# Reshaping a nanobody against IraM

On IraM, an anti-adapter protein from Enterobacteriaceae, this nanobody covers a largely hydrophobic surface of strands, extending to an adjoining loop and helix.

Target sequence: MEWIVIDTVICSSSGITFSTVWNKIKLILWYQSDVFLPPGSTFTPINSGIIMNNKQIPLTIYNVTPFNKRFWYLIKNNKDCPGKSVKTKSICPNNQCMLTICPYGLYK

Starting nanobody: QVQLQESGGGLVQAGGSLRLSCAASGYTVSRGMVGWYRQAPGKEREFVAAINNGDVTDYADSVKGRFTISRDNAKNTVYLQMNSLKPEDTAVYYCAAFDIRRLEFAYWGQGTQVTVSS

The predicted pose of the binder on its target:
């Protein structure tokens, strides 16, 4: 099953990368990888990551969501999440967070 | 042992409404992503709607504004409210649950027939 990357946003403060991807359905992947997935690239999922350009690339998927324009806009505008530094299950220090689902599992 | 069971299908006149239910066992709908697909005679199965663990939803363009997907976590059940039904909505409707490791809807119900007469 081959997926097409439509757009990718990196949240440098959290280390979380978000990609809009398409294969008969449009999804947002929430993941960590040392490799940037440019728009227009294609990949196939495997147990430990993806195959892209005939290379196995480690990639950890944290979550998947259906694509939503408003949600994608909020992700693009909220790149520098301070939640990466919070080590325990607690209330998020960012009370202005626009994300519905916290990648770090924090509460609002 | 993921099992999905659809219900609520039937015969309805154009302009009418139906609500489909998808009861899940072996899969926690509040932690995953569940969707609805449909397959009309002679056509490929097509995406209708999906909802994930954070209530983020998406819809096929052909059903936006008419169909609503929702979730009841206490009943471990996903619903598809179908309003303003058209003959083109006639299909077998399938509930499907997403396997994040495979990046695919890996678990499917048996389907429920929806027939919309003109």
């Amino acid at each position: 099953m081959e997926w097409i990357v439509i757009d990718t946003v990196i949240c440098s403060s959290s280390g979380i990368t978000f990609s809009t991807v398409w294969n008969k359905i449009k999804l947002i992947l929430w993941y960590q990888s040392d490799v940037f997935l440019p728009p227009g690239s294609t990949f196939t999922p495997i147990n430990s990551g993806i195959i892209m350009n005939n290379k196995q690339i480690p990639l950890t998927i944290y979550n998947v969501t259906p694509f939503n324009k408003r949600f994608w806009y909020l992700i693009k505008n909220n790149k520098d999440c301070p939640g990466k530094s919070v080590k325990t299950k607690s209330i998020c220090p960012n009370n202005q967070c626009m994300l519905t689902i916290c990648p770090y599992g924090l509460y609002k | 042992q993921v099992q999905l069971q659809e219900s609520g299908g039937g015969l309805v006149q154009a302009g009418g409404s139906l609500r489909l239910s998808c009861a899940a066992s072996g899969y926690t709908v509040s932690r995953g992503m569940v969707g609805w697909y449909r397959q009309a005679p002679g056509k490929e199965r097509e995406f209708v709607a999906a909802i994930n663990n954070g209530d983020v939803t998406d819809y096929a363009d052909s059903v936006k504004g008419r169909f609503t997907i929702s979730r009841d976590n206490a009943k471990n059940t996903v619903y598809l409210q179908m309003n303003s039904l058209k003959p083109e909505d006639t299909a077998v409707y399938y509930c499907a649950a997403f396997d994040i490791r495979r990046l695919e809807f890996a678990y499917w119900g048996q389907g429920t027939q929806v027939t919309v007469s003109s």

Numbering is sequential along each chain, not an antibody scheme. Initially, the binder's CDR2 loop lies along target V64 to F67, while its CDR3 loop sets F98, I100, L103 and F105 against the strands. Every structure and effect on binding here is a computed estimate, not a measurement. Each mutant builds on the running best, at first the starting nanobody.

## 1. I100M and L103W

Q: What do I100M and L103W do in CDR3?

A: They are predicted to be harmful and are dropped. Binder I100 originally touches target I61, N63 and V64, while binder L103 sits among target W3, L29, F43, P45 and I61. Both replacements remain hydrophobic, but the mutant cannot be placed reliably, so contacts offer no explanation.

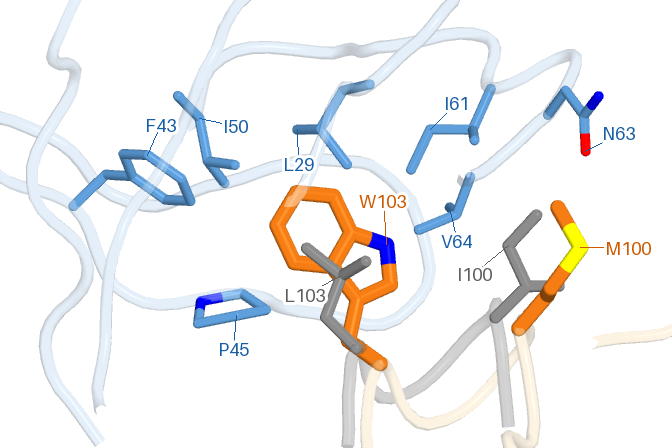
L103W and I100M with target L29, F43, I61 and V64; old side chains are gray, new ones orange and target residues blue. Throughout, dashed lines are the polar contacts of just the one model drawn; only those that persist from model to model count as bonds in the text.

## 2. T57S and D58S

Q: How do two CDR2 serines, T57S and D58S, fare?

A: They come out far ahead in the prediction and make the new running best. Binder D58 rests against target F67; S58 instead hydrogen-bonds to that residue's backbone and touches target P66. Binder position 57, previously in marginal contact, gains a backbone hydrogen bond to target N68. Binder N52 and N53 add bonds to target T65 and N63, respectively. A small, uncharged hydroxyl plausibly lets the loop settle better.

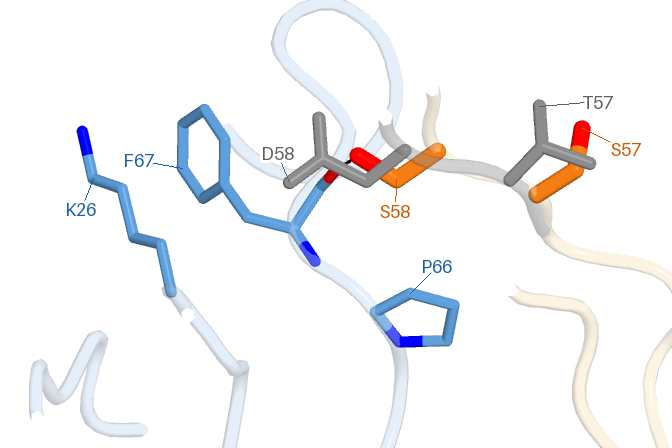
D58S and T57S beside target K26, P66 and F67.

## 3. S30Y and S57T

Q: What if S30Y in CDR1 accompanies the reversal S57T?

A: The pair is predicted to be harmless but no improvement, and is not kept. Binder S30 grazes target Q96, while Y30 finds no lasting partner. Binder T57 retains the backbone bond to target N68, suggesting that D58S supplies most of the preceding gain.

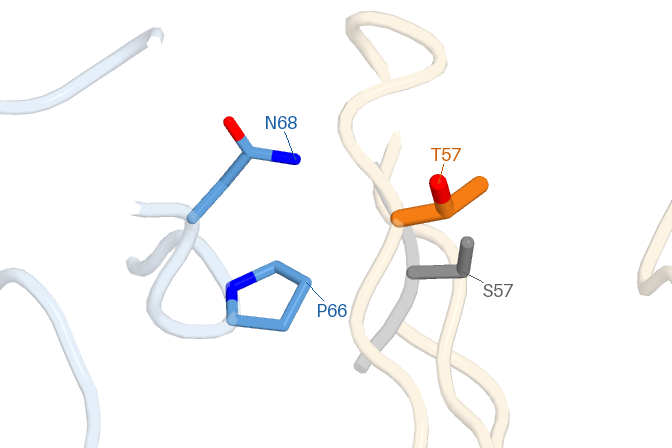
S57T beside target P66 and N68.

## 4. S30H and V56M

Q: What follows from S30H in CDR1 and V56M in CDR2?

A: The mutant falls far behind in the prediction. Binder position 30 stays peripheral, brushing target P93 instead of Q96. Binder V56 touches target T65 and N68; methionine keeps the first and trades the second for target F71. Binder M33 also loses target V64, and binder N52 its bond to target T65. The longer side chain may displace CDR2, though neither replacement is tested alone.

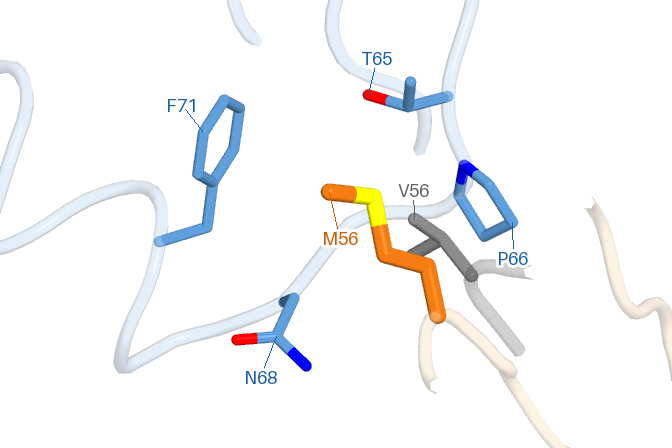
V56M with target T65, P66, N68 and F71.

## 5. N52L, F98Y and I100V

Q: How does N52L in CDR2 combine with F98Y and I100V in CDR3?

A: The trio is predicted to be very harmful, leaving no dependable placement. Leucine cannot reproduce binder N52's side-chain hydrogen bonds to target T65 and the V64 backbone. Binder F98, which covers target L27 and V64, gains a hydroxyl, and binder I100 is shortened beside target I61. Any of these could contribute.

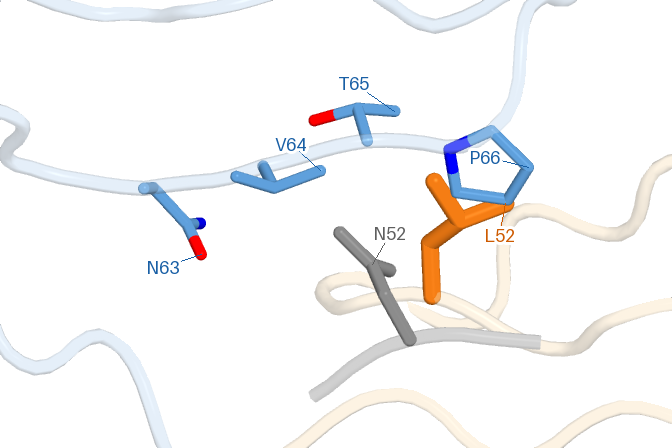
N52L, overlaid on the earlier design's pose, with target N63 to P66.

## 6. R31G, I51V and N52F

Q: What about R31G in CDR1 with I51V and N52F in CDR2?

A: This mutant comes out far behind in the prediction, its position uncertain. Binder R31 and I51 have little target contact to lose. Suspicion therefore falls on N52F, which puts a bulky ring beside target T65 and P66, although the other replacements could alter loop shape.

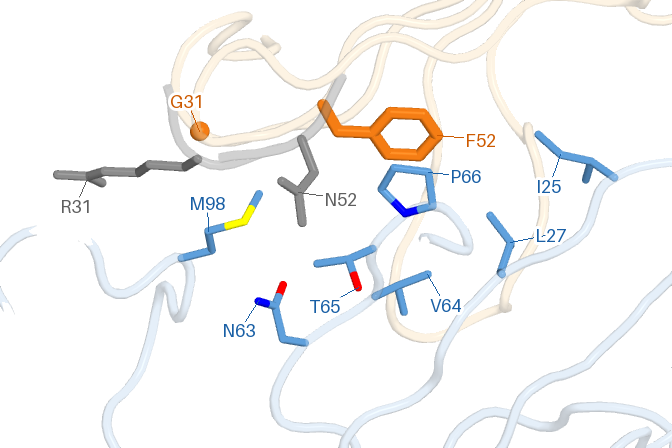
N52F and R31G with target L27 and N63 to P66.

## 7. N52L and L103E

Q: What happens when N52L is paired with L103E?

A: The pair is predicted to be strongly harmful, and no credible complex emerges. Binder position 52 again loses its polar amide, while glutamate brings charge to the hydrophobic pocket around target L29 and F43. Burying an unpaired charge is usually costly, but its share here is unknown.

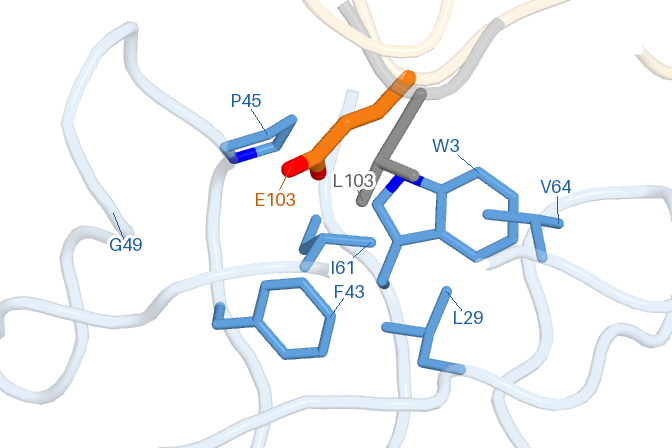
L103E, overlaid on the earlier design's pose, with target W3, L29, F43 and I61.

## 8. S57R and S58R

Q: How does CDR2 respond to two arginines, S57R and S58R?

A: The prediction puts them far behind, without a trustworthy arrangement. The serines they replace lie close along target P66 to N68, making two hydrogen bonds. Long, charged side chains probably cannot preserve that fit.

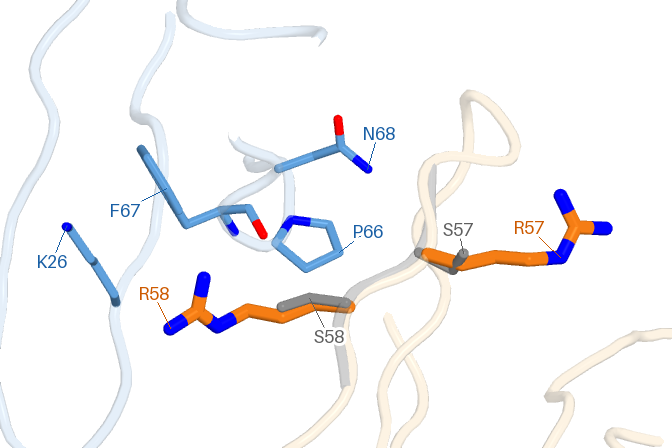
S58R and S57R, overlaid on the earlier design's pose, with target K26 and P66 to N68.

## 9. S57G and I100N

Q: What is the effect of S57G with I100N?

A: It is predicted to be very harmful, and the binder's placement becomes unclear. Glycine could still make the backbone bond to target N68, but may loosen CDR2. Asparagine puts a polar group where binder I100 meets nonpolar target I61 and V64. Either could be responsible.

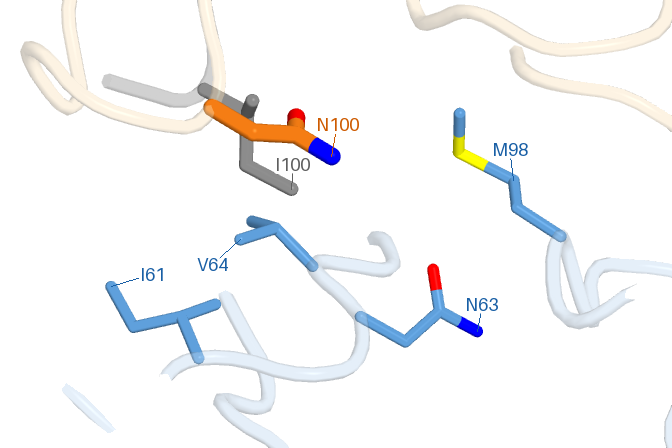
I100N with target I61, N63, V64 and M98.

## 10. R31K and G54R

Q: Where do R31K in CDR1 and G54R in CDR2 leave the design?

A: It comes out about level in the prediction, so the running best stands. Binder position 31 still lacks a steady partner, and position 54 merely skims target N63 instead of N94. Binder N52 loses its bond to target T65, which suggests that bond is dispensable.

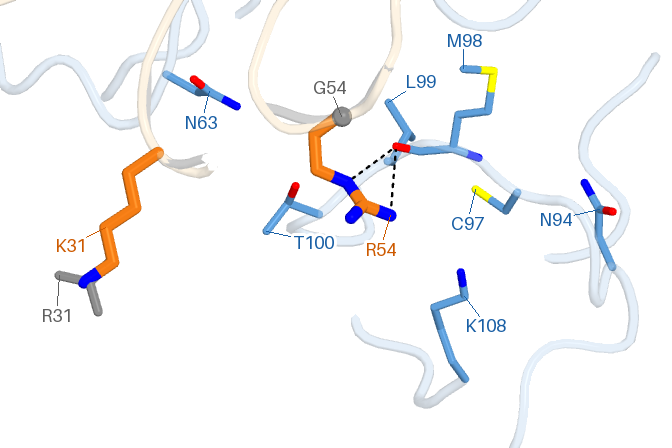
G54R and R31K with target N63, N94 and C97 to T100.

## 11. S30R and L103R

Q: What do the arginines S30R and L103R bring?

A: They are predicted to be highly harmful, with no reliable bound arrangement. Binder S30 hardly reaches the target, whereas binder L103 occupies the hydrophobic pocket. The likelier explanation is that this pocket accepts positive charge no better than negative.

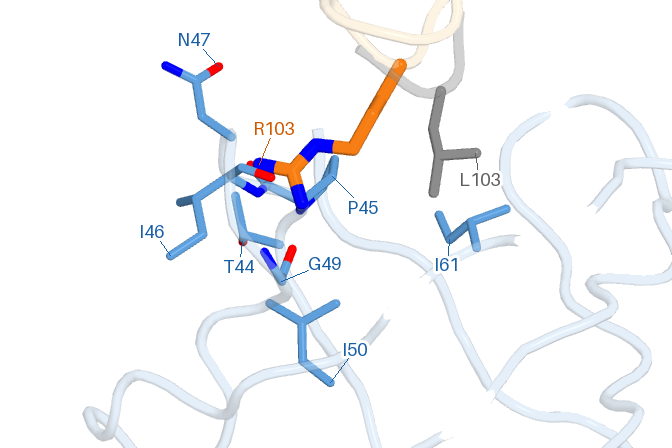
L103R, overlaid on the earlier design's pose, with target P45, I50 and I61.

## 12. R31I and N53K

Q: How do R31I in CDR1 and N53K in CDR2 compare with the running best?

A: They come out far behind in the prediction. Binder position 31 remains without steady contact. Binder N53 hydrogen-bonds to target N63, which lysine only grazes, and binder N52's bond to target T65 also disappears. Since mutant 10 tolerates that second loss, the first seems more important.

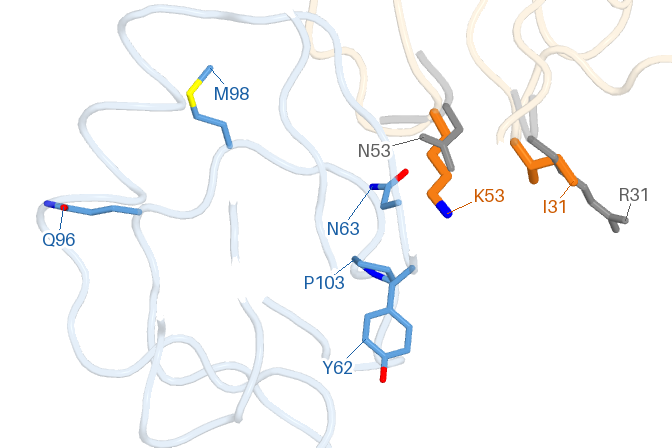
N53K and R31I with target Y62, N63, Q96 and M98.

## 13. N52S and G54V

Q: What comes of N52S and G54V in CDR2?

A: They are predicted to be helpful, and both enter the running best. Binder S52 gives up asparagine's hydrogen bonds but still touches target T65. Where glycine offers almost nothing, binder V54 reaches target W30, L99 and T100. New hydrophobic contact may outweigh the lost bonds, though the replacements are not separated.

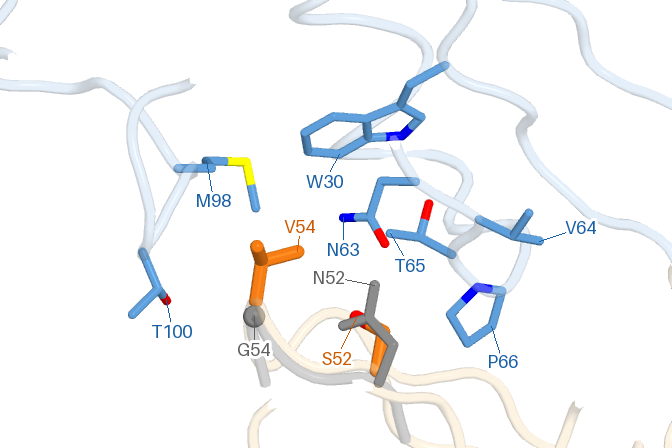
N52S and G54V with target W30, T65 and T100.

## 14. S57I, L103W and F105Y

Q: What if S57I in CDR2 joins L103W and F105Y in CDR3?

A: The mutant comes out ahead in the prediction and becomes the running best. Binder I57 keeps the backbone bond to target N68, binder W103 meets the same pocket residues as leucine, and binder Y105 stays on target I25. Binder F98 gains contact with target I25 as framework F47 loses it. Tryptophan may fill the pocket more fully, but no replacement earns sole credit. Its acceptance here points to I100M, or the different background, as mutant 1's difficulty.

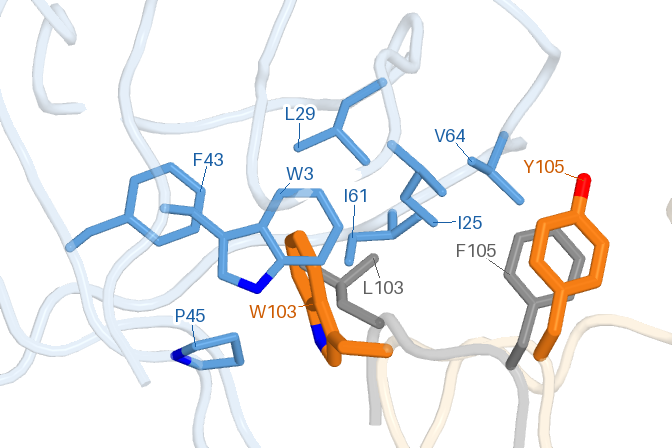
L103W and F105Y with target W3, I25, L29, F43 and I61.

## 15. S52M and F98D

Q: How do S52M in CDR2 and F98D in CDR3 turn out?

A: Together they are predicted to be severely harmful, yielding no convincing complex. Aspartate substitutes a charge for the ring covering target I25, L27 and V64, probably a poor match. Methionine may also crowd target T65, where serine fits.

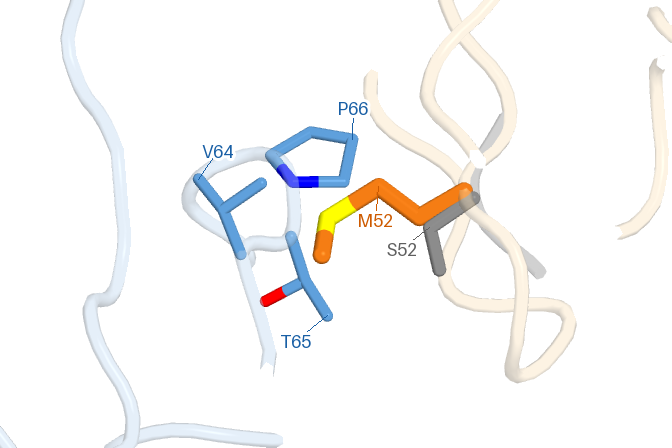
S52M, overlaid on the earlier design's pose, with target V64, T65 and P66.

## 16. I51N and V56W

Q: What results from I51N and V56W in CDR2?

A: The mutant lands far behind in the prediction and cannot be positioned with confidence. Binder V56 nestles among target T65, P66, N68 and F71, where tryptophan may be too large. Binder I51 scarcely meets target P66, but making it polar could disturb the nanobody's own packing.

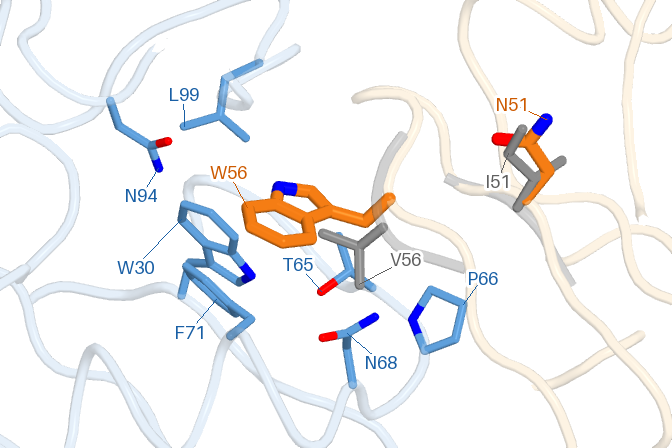
V56W and I51N with target T65, P66, N68 and F71.

## The resulting design and what IraM wants

The overall best is mutant 14, far ahead of the start in the prediction. It carries N52S, G54V, T57I, D58S, L103W and F105Y.

Final sequence: QVQLQESGGGLVQAGGSLRLSCAASGYTVSRGMVGWYRQAPGKEREFVAAISNVDVISYADSVKGRFTISRDNAKNTVYLQMNSLKPEDTAVYYCAAFDIRRWEYAYWGQGTQVTVSS

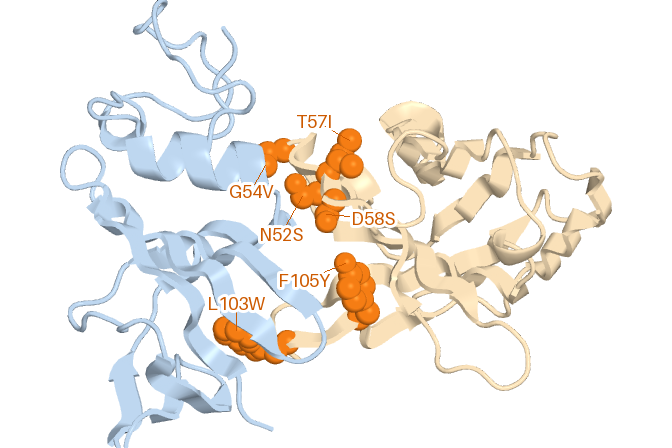
The final complex, with IraM pale blue, the nanobody pale orange and side chains differing from the start as orange spheres.

The predictions favor a hydrophobic CDR3: leucine or tryptophan at binder 103 in the pocket of target W3, L29, F43, P45 and I61; phenylalanine at 98 over target I25, L27 and V64; isoleucine at 100 against target I61; and an aromatic ring at 105 on target I25.

In CDR2 they favor compact side chains: serine at binder 58 bonding to the target F67 backbone, asparagine at 53 bonding to target N63, serine or asparagine at 52, and valines at 54 and 56 against target W30 and T65, respectively. Binder 57 bonds through its backbone and accepts serine, threonine or isoleucine.

They disfavor charge at binder 53, 58, 98 and 103, bulk at 52 and 56, and replacing isoleucine at 100. Because every mutant combines replacements, these preferences remain inferences.